Let us begin with a nanobody modelled against the protein component of ribonuclease P from Eubacteriales, where it lies across a largely helical surface.

The target sequence is: MKKIHRLKKNAEFQRIYRKGSYIATKTLVAYIKPNNLKETRIGITVSKKYGKSVKRNRIRRLISESFRLLKDKVKPGYDIVFVARKTDTYEDAGLSSVMAVMSYMLDKLNVLEKEPK

The starting nanobody is: QVQLVETGGGLVQPGGSLRLSCTASGYTDKTSFQNWVRQAPGKGLEWLSGIFDKKYRRYYVDSVKGRFTISRDNAKNTLYLQMNSLQPDDTAVYFCARVVINPDDLDIFDYWGQGTQVTVSS

Modelled complex:
Amino acid sequence: MKKIHRLKKNAEFQRIYRKGSYIATKTLVAYIKPNNLKETRIGITVSKKYGKSVKRNRIRRLISESFRLLKDKVKPGYDIVFVARKTDTYEDAGLSSVMAVMSYMLDKLNVLEKEPK
Amino acid sequence: QVQLVETGGGLVQPGGSLRLSCTASGYTDKTSFQNWVRQAPGKGLEWLSGIFDKKYRRYYVDSVKGRFTISRDNAKNTLYLQMNSLQPDDTAVYFCARVVINPDDLDIFDYWGQGTQVTVSS
């Protein structure tokens, strides 16, 4: 199983927010920037406005697990920051829905490998 | 509205195979992520496999890789799960689920079938 490489420093997050491309959905935003490394790294941001600690930890885990399940199809060489969004219309995200949104966003950003039919 | 109906469950001996089908009605050409999820007796939902509708990307949880194969027939609007080398701990109700993302307003909709029972027992 491939290791998930994490962004660690705030400056790395800020550079991606300022210089990267992004796509937003109602539940998640993905910011992306090429990194010139041999691997893709991710960061996860859940602001205190999202909810209480339990809710923030749950969505963080779902985003992380979703990426782990998708990562074999993800192109190397990108820094990606996922930002959880609070929504009143879709309050109880599950793994299937987070995976679907993440797959949609990464596909639109052209960072998913194609697979033969 | 999308309706999903699973078929193909049943009783099978250890080491056996089953093919589950999930036929959708009311489906449109919207972005969807099609999934198989199971629930063993007294357990929570376990995501197993998914396919991104128009790109044919297939995803599997590690415990079923090499034994289960997800596929679809677009003409019949049907999702399949071929399950080989079944063991007693694969006993569960198997659900198909679709997550539809409306590209116009990015709303997200979940659709679930009623489930089909798979029992693996001597």

Residues are numbered sequentially along each chain, not by an antibody scheme. The binder's W47 and Y59 cover a patch formed by target L69, L70, K73, L95 and M99. Binder F33, F52, V99 and I101 line the target helix from S96 to Y104, and binder R57 forms a salt bridge with target D107. Both chains have a D107, so watch which is meant. Every structure and effect you will meet here comes from computation, not from experiment.

Each design modifies the best one so far, which we call the parent sequence.

## Design 1: L106Q

With L106Q in CDR3, the nanobody is predicted to bind about as tightly as before. Leucine rests against target T25 and Y104, while glutamine keeps only T25. This suggests that the leucine's contact with Y104 contributes little. We keep the starting sequence.

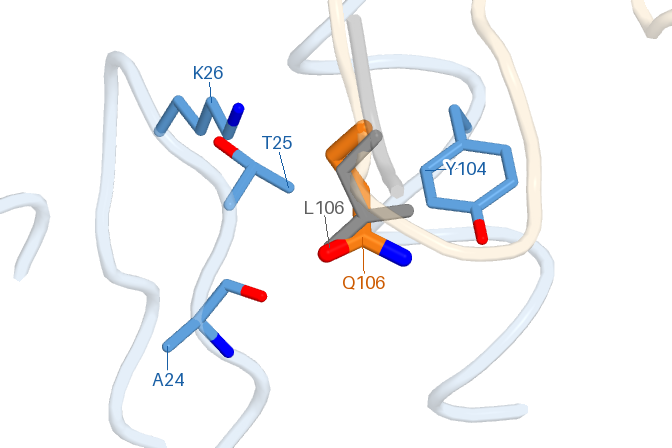
L106Q is shown near target T25, K26 and Y104, with the old side chain gray, the new one orange and target residues blue. Each close-up shows one of several predicted models, with close polar atoms joined by dashes; the text counts only contacts that most of the models share.

## Design 2: F33L

F33L, in CDR1, is expected to give a weaker binder. Both side chains touch target A100, so the contacts alone do not explain the loss. Perhaps the broad ring fills the space over that small alanine better than leucine does. Phenylalanine stays.

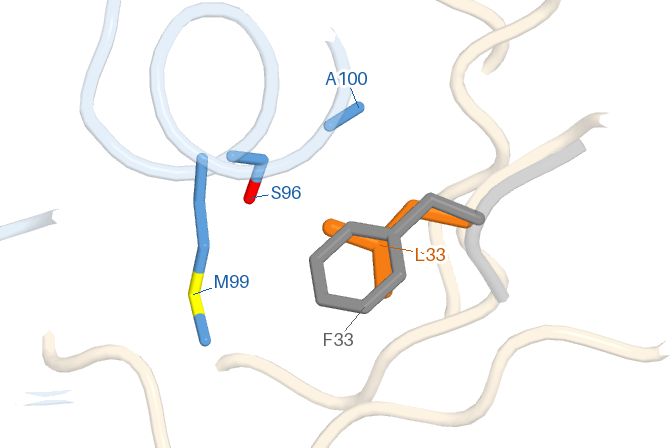
F33L is shown beside target S96, M99 and A100.

## Design 3: I101A

The CDR3 substitution I101A makes binding far less likely, by the model. Isoleucine lies against target V101 and Y104, and with alanine the nanobody cannot be placed reliably. A lone methyl group is probably too small to cover this hydrophobic spot, and we retain isoleucine.

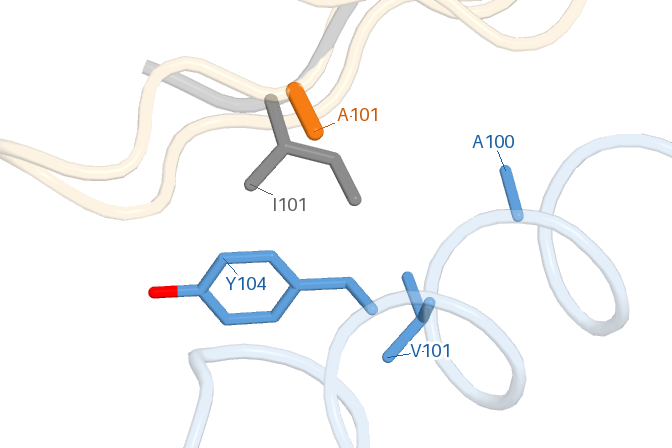
I101A is shown with target A100, V101 and Y104.

## Design 4: F52Y and D110A

Together, F52Y in CDR2 and D110A in CDR3 leave predicted binding essentially unchanged. Tyrosine keeps the contact with target S103, reaches Y104 and hydrogen-bonds to target D107. Alanine gives up the aspartate's hydrogen bond to target Y90 and only grazes S97. A gain may be cancelling a loss, or neither may matter much. Neither is carried forward.

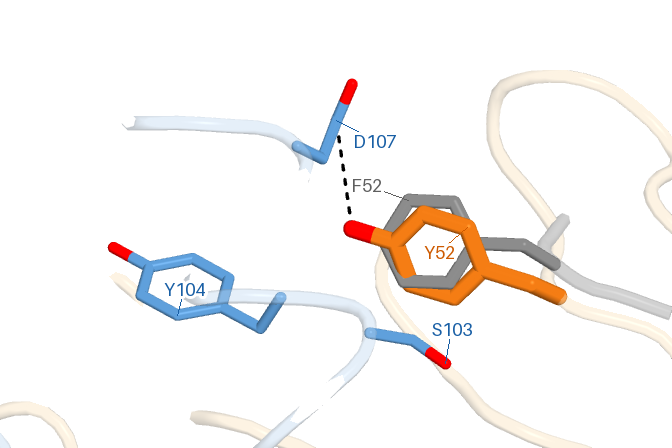
F52Y is shown with target S103, Y104 and D107.

## Design 5: N35H and K55R

N35H in CDR1 with K55R in CDR2 is predicted to bind much more weakly. Yet histidine gains a hydrogen bond to target S96 and arginine a salt bridge to target D107, where the original residues made only glancing contact. These attractive-looking contacts do not account for the result, and we drop the pair.

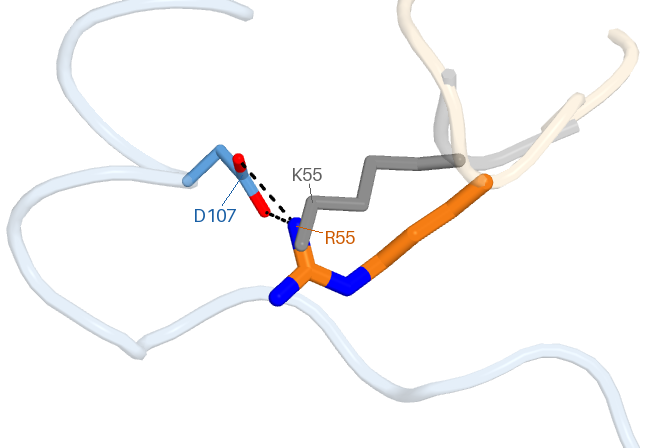
K55R is shown next to target D107.

## Design 6: Y59D

With Y59D in CDR2, the model finds binding much less likely. Tyrosine leans on target L70 and K73, whereas the aspartate variant has no dependable placement. Even with a lysine nearby, a short, charged side chain seems a poor replacement for a ring that covers nonpolar surface. The parent sequence stands.

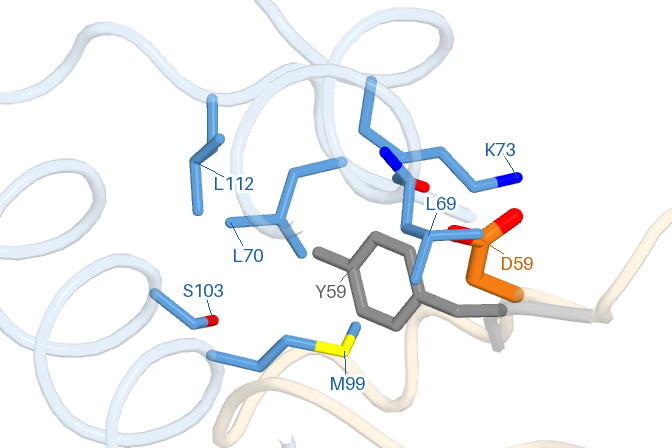
Y59D is laid onto the earlier design's pose, near target L69, L70, K73 and M99.

## Design 7: R57N

R57N, also in CDR2, is predicted to bind more tightly. Arginine pairs with target D107, touches L112 and hydrogen-bonds to the E113 backbone. Asparagine loses the salt bridge, but meets target K73 and bonds to the backbone of both E113 and E115. Meanwhile, binder F52 gains contact with target D107 and L112, and binder K55 with L112. The short amide may let CDR2 settle more snugly against this target loop. R57N enters the parent sequence.

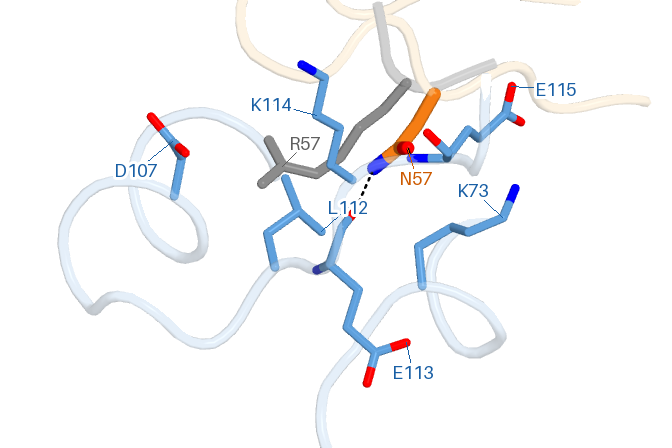
R57N is shown among target K73, D107, L112, E113 and E115.

## Design 8: Y59D with N57 present

On the new parent sequence, Y59D is again far less likely to bind, by the model. Here the tyrosine spans target L69, L70, K73 and M99, and aspartate once more leaves the complex uncertain. Burying a charge among leucines and methionine is probably costly with either residue at binder position 57. Tyrosine stays.

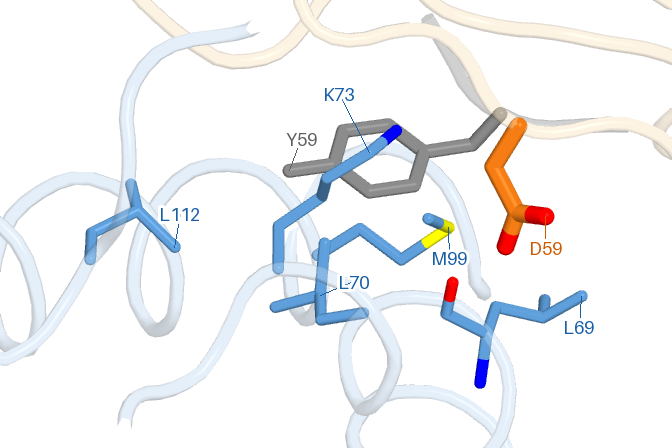
Y59D is overlaid on the earlier design's pose, with target L69, L70, K73, M99 and L112.

## Design 9: I101R and I108H

The CDR3 pair I101R and I108H is expected to make a much weaker binder. Arginine hydrogen-bonds to target S97 and touches A100 and V101, but leaves Y104, as does binder L106. Histidine loses the isoleucine's contacts with target T27 and V101 and just brushes K26. New polar bonds apparently cannot replace this hydrophobic cover, though we cannot divide the blame. Both isoleucines remain.

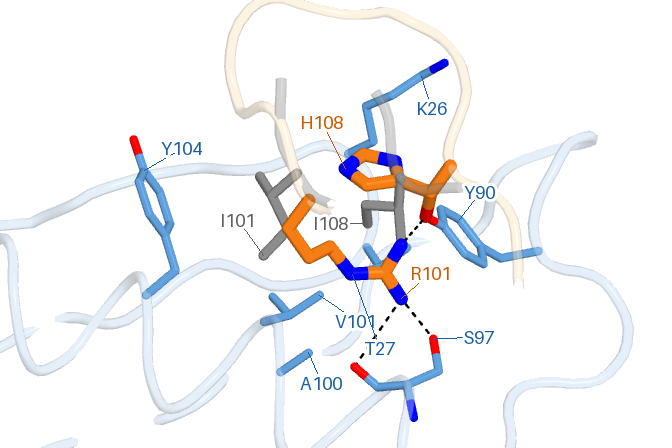
I101R and I108H are shown with target K26, T27, S97, V101 and Y104.

## Design 10: R58K and D107L

Combining R58K in CDR2 with D107L in CDR3 makes binding much less likely in the model. In the parent sequence, binder R58 holds target E115 through a salt bridge and a backbone hydrogen bond, while binder D107 pairs with target K26. The variant has no trustworthy binding geometry. Disturbing either charge pair could contribute, and we keep neither substitution.

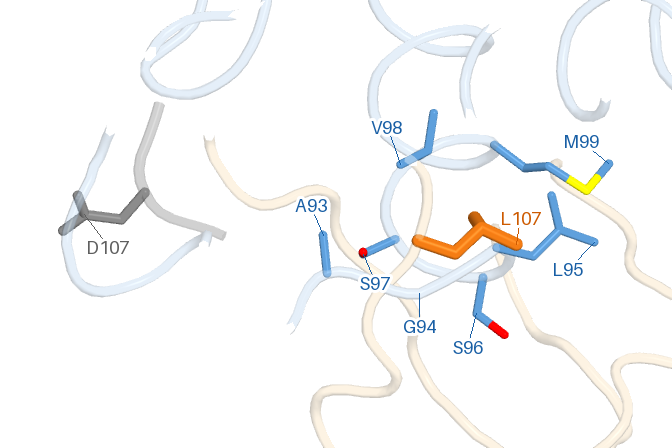
D107L is laid onto the earlier design's pose, with target residues A93 through M99 drawn.

## Design 11: F33I and Y59I

A nanobody carrying F33I and Y59I is, by the model, far less likely to bind. Binder F33 normally covers target M99 and A100, and Y59 the neighbouring leucine patch. With both rings gone, no convincing complex emerges. Isoleucine is hydrophobic too, so shape and reach seem to matter at one or both sites. We set the pair aside.

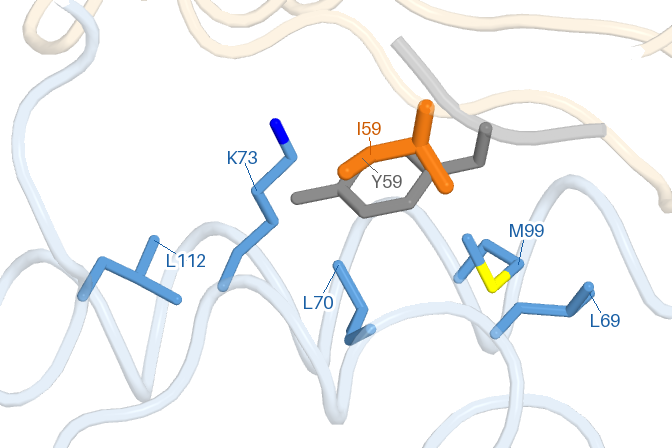
Y59I is shown against target L69, L70, K73 and M99.

## Design 12: T31E

T31E in CDR1 is expected to bind about as well as the parent sequence. Glutamate preserves the contact with target Y104 and adds a salt bridge to K108, but also approaches the negative charge of target D107. Attraction and repulsion may roughly balance. We stay with threonine.

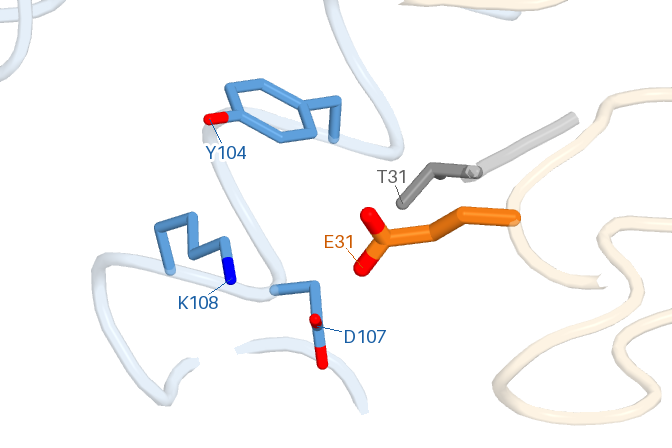
T31E is shown near target Y104, D107 and K108.

## Design 13: N57Q

N57Q lengthens the CDR2 amide by one carbon and is predicted to bind more weakly. Glutamine still touches target K73 and bonds to the E113 backbone, but loses the hydrogen bond to the E115 backbone. Added contacts, including one with target L112, do not appear to compensate. Asparagine's length seems better matched to this loop, and it stays.

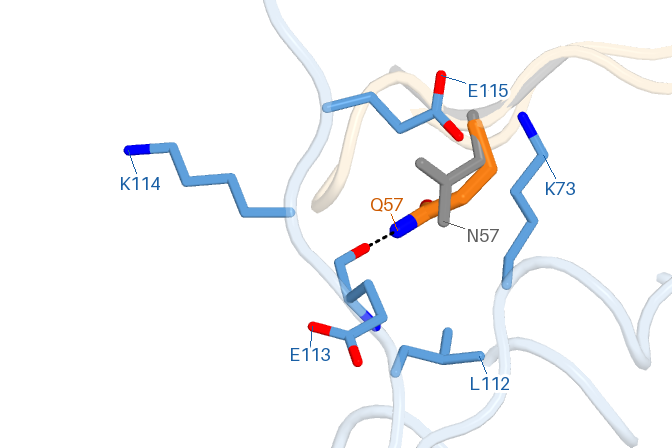
N57Q is shown with target K73 and the loop from L112 to E115.

## Design 14: F33L and L106G

Pair F33L with L106G, and the model makes binding much less likely. The original residues touch target M99 and A100 from CDR1 and Y104 from CDR3, while the variant's position is unresolved. F33L was already unfavourable alone, and glycine may add to that by loosening CDR3. The parent sequence is unchanged.

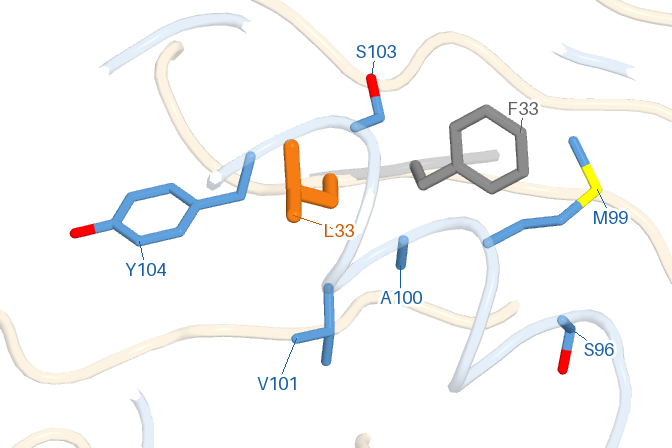
F33L is shown along the target helix bearing S96, M99, A100 and Y104.

## Design 15: Y56I and N57K

The adjacent CDR2 substitutions Y56I and N57K yield what is expected to be a far weaker binder. Position 56 hardly reaches target E115 with either side chain. Lysine keeps the bond to the target's E113 backbone but loses the E115 bond and the K73 contact, and binder F52 and K55 lose contact with target L112. That points toward position 57 without isolating it. Neither change is kept.

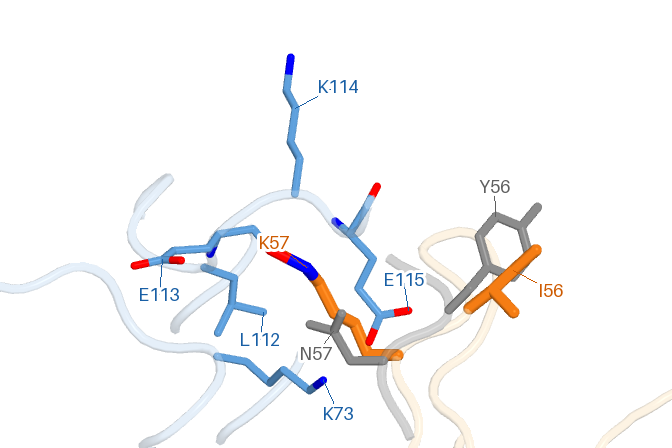
N57K and Y56I are shown near target K73, L112, E113 and E115.

## Design 16: F33I

On its own, F33I leaves the nanobody much less likely to bind, according to the model. Without the ring over target M99 and A100, no reliable arrangement is found, even with binder Y59 intact. Since leucine also fared poorly here, the site appears to prefer a flat aromatic side chain to a branched one. We keep F33.

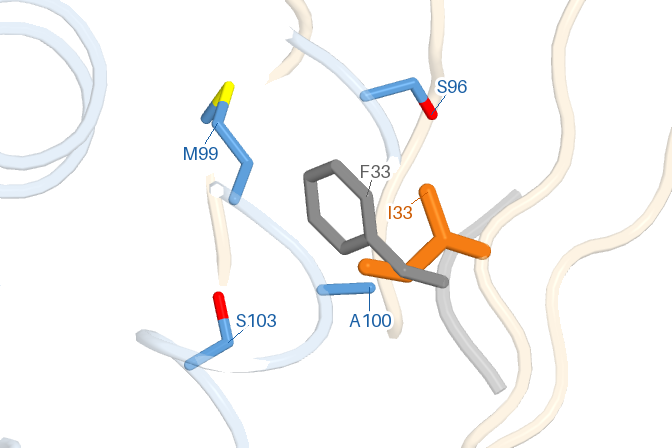
F33I is shown beside target S96, M99, A100 and S103.

## Design 17: Y59T and V99I

With Y59T in CDR2 and V99I in CDR3, predicted binding is much weaker. Threonine scarcely reaches target L69, L70 and M99, and loses K73. Isoleucine meets the same target residues as valine: S96, S97 and A100. The uncovered leucine patch is the likelier cause, although crowding by isoleucine remains possible. We discard both.

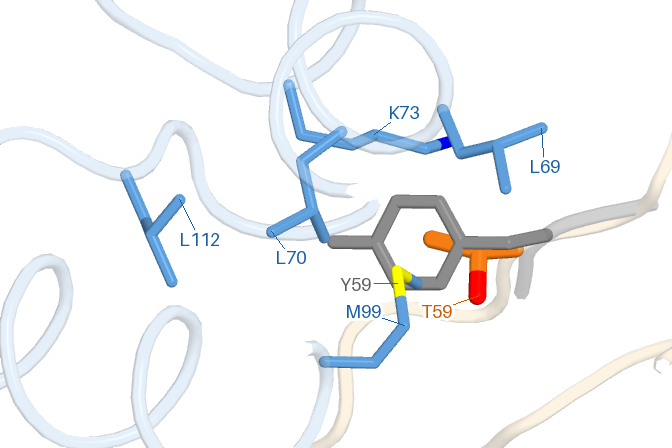
Y59T is shown with target L69, L70, K73 and M99.

## Design 18: F52W and D107S

F52W in CDR2 with D107S in CDR3 is predicted to bind more tightly. Tryptophan retains target S103, Y104 and D107, gives up L112, and adds a hydrogen bond to that aspartate, presumably through its ring NH. Binder K55 also gains contact with target D107, and binder Y56 with K117. Serine, meanwhile, forfeits the salt bridge to target K26. The larger ring is a plausible source of the gain, but neither substitution is tested alone. Both join the parent sequence.

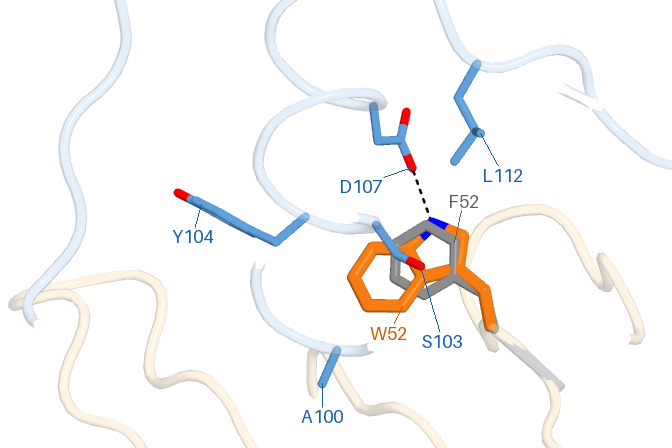
F52W is shown among target A100, S103, Y104, D107 and L112.

## Design 19: Y59N and S107I

Y59N with S107I is far less likely to bind, by the model. Binder Y59 covers target L69, L70, K73 and M99, whereas S107 only skims K26. The variant cannot be positioned with confidence. Losing the tyrosine is the more probable cause, given the other substitutions at that site, and neither change is adopted.

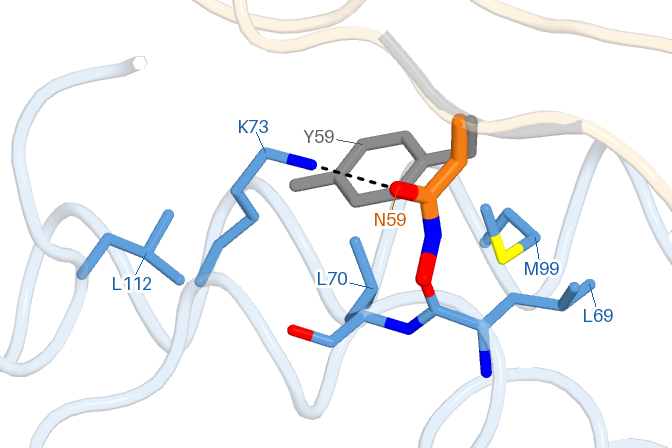
Y59N is shown near target L69, L70, K73 and M99.

## What this target wants

The best design overall is design 18, which carries F52W, R57N and D107S. It has a confidently modelled interface and is predicted to bind much more tightly than the starting nanobody.

Its sequence is: QVQLVETGGGLVQPGGSLRLSCTASGYTDKTSFQNWVRQAPGKGLEWLSGIWDKKYNRYYVDSVKGRFTISRDNAKNTLYLQMNSLQPDDTAVYFCARVVINPDDLSIFDYWGQGTQVTVSS

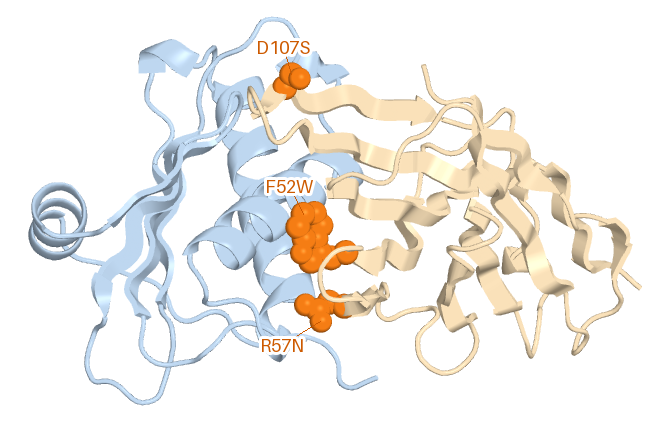
The whole final complex is shown with the target pale blue, the binder pale orange and the side chains changed by F52W, R57N and D107S as orange spheres.

So what should you take away? First, the predictions favour broad hydrophobic cover on the target helices. That means aromatic rings at binder F33, over target M99 and A100, and at binder Y59, over L69, L70, K73 and M99, along with a bulky nonpolar residue at binder position 101 against target Y104. Binder W47, V99 and I108 extend this surface, though none is tested alone.

Second, they favour well-placed hydrogen bonds from CDR2. Asparagine at position 57 reaches the target backbone at E113 and E115. Tryptophan at position 52, favoured together with serine at binder position 107, combines a large ring with a bond to target D107. Binder K55 and R58 add salt bridges to target D107 and E115, respectively.

Finally, the predictions argue against branched replacements for F33, small or charged ones for Y59, trimming I101, and longer side chains at position 57. An extra salt bridge is no guarantee of improvement: in these models, a polar contact seems to help when its geometry fits and the hydrophobic cover stays intact.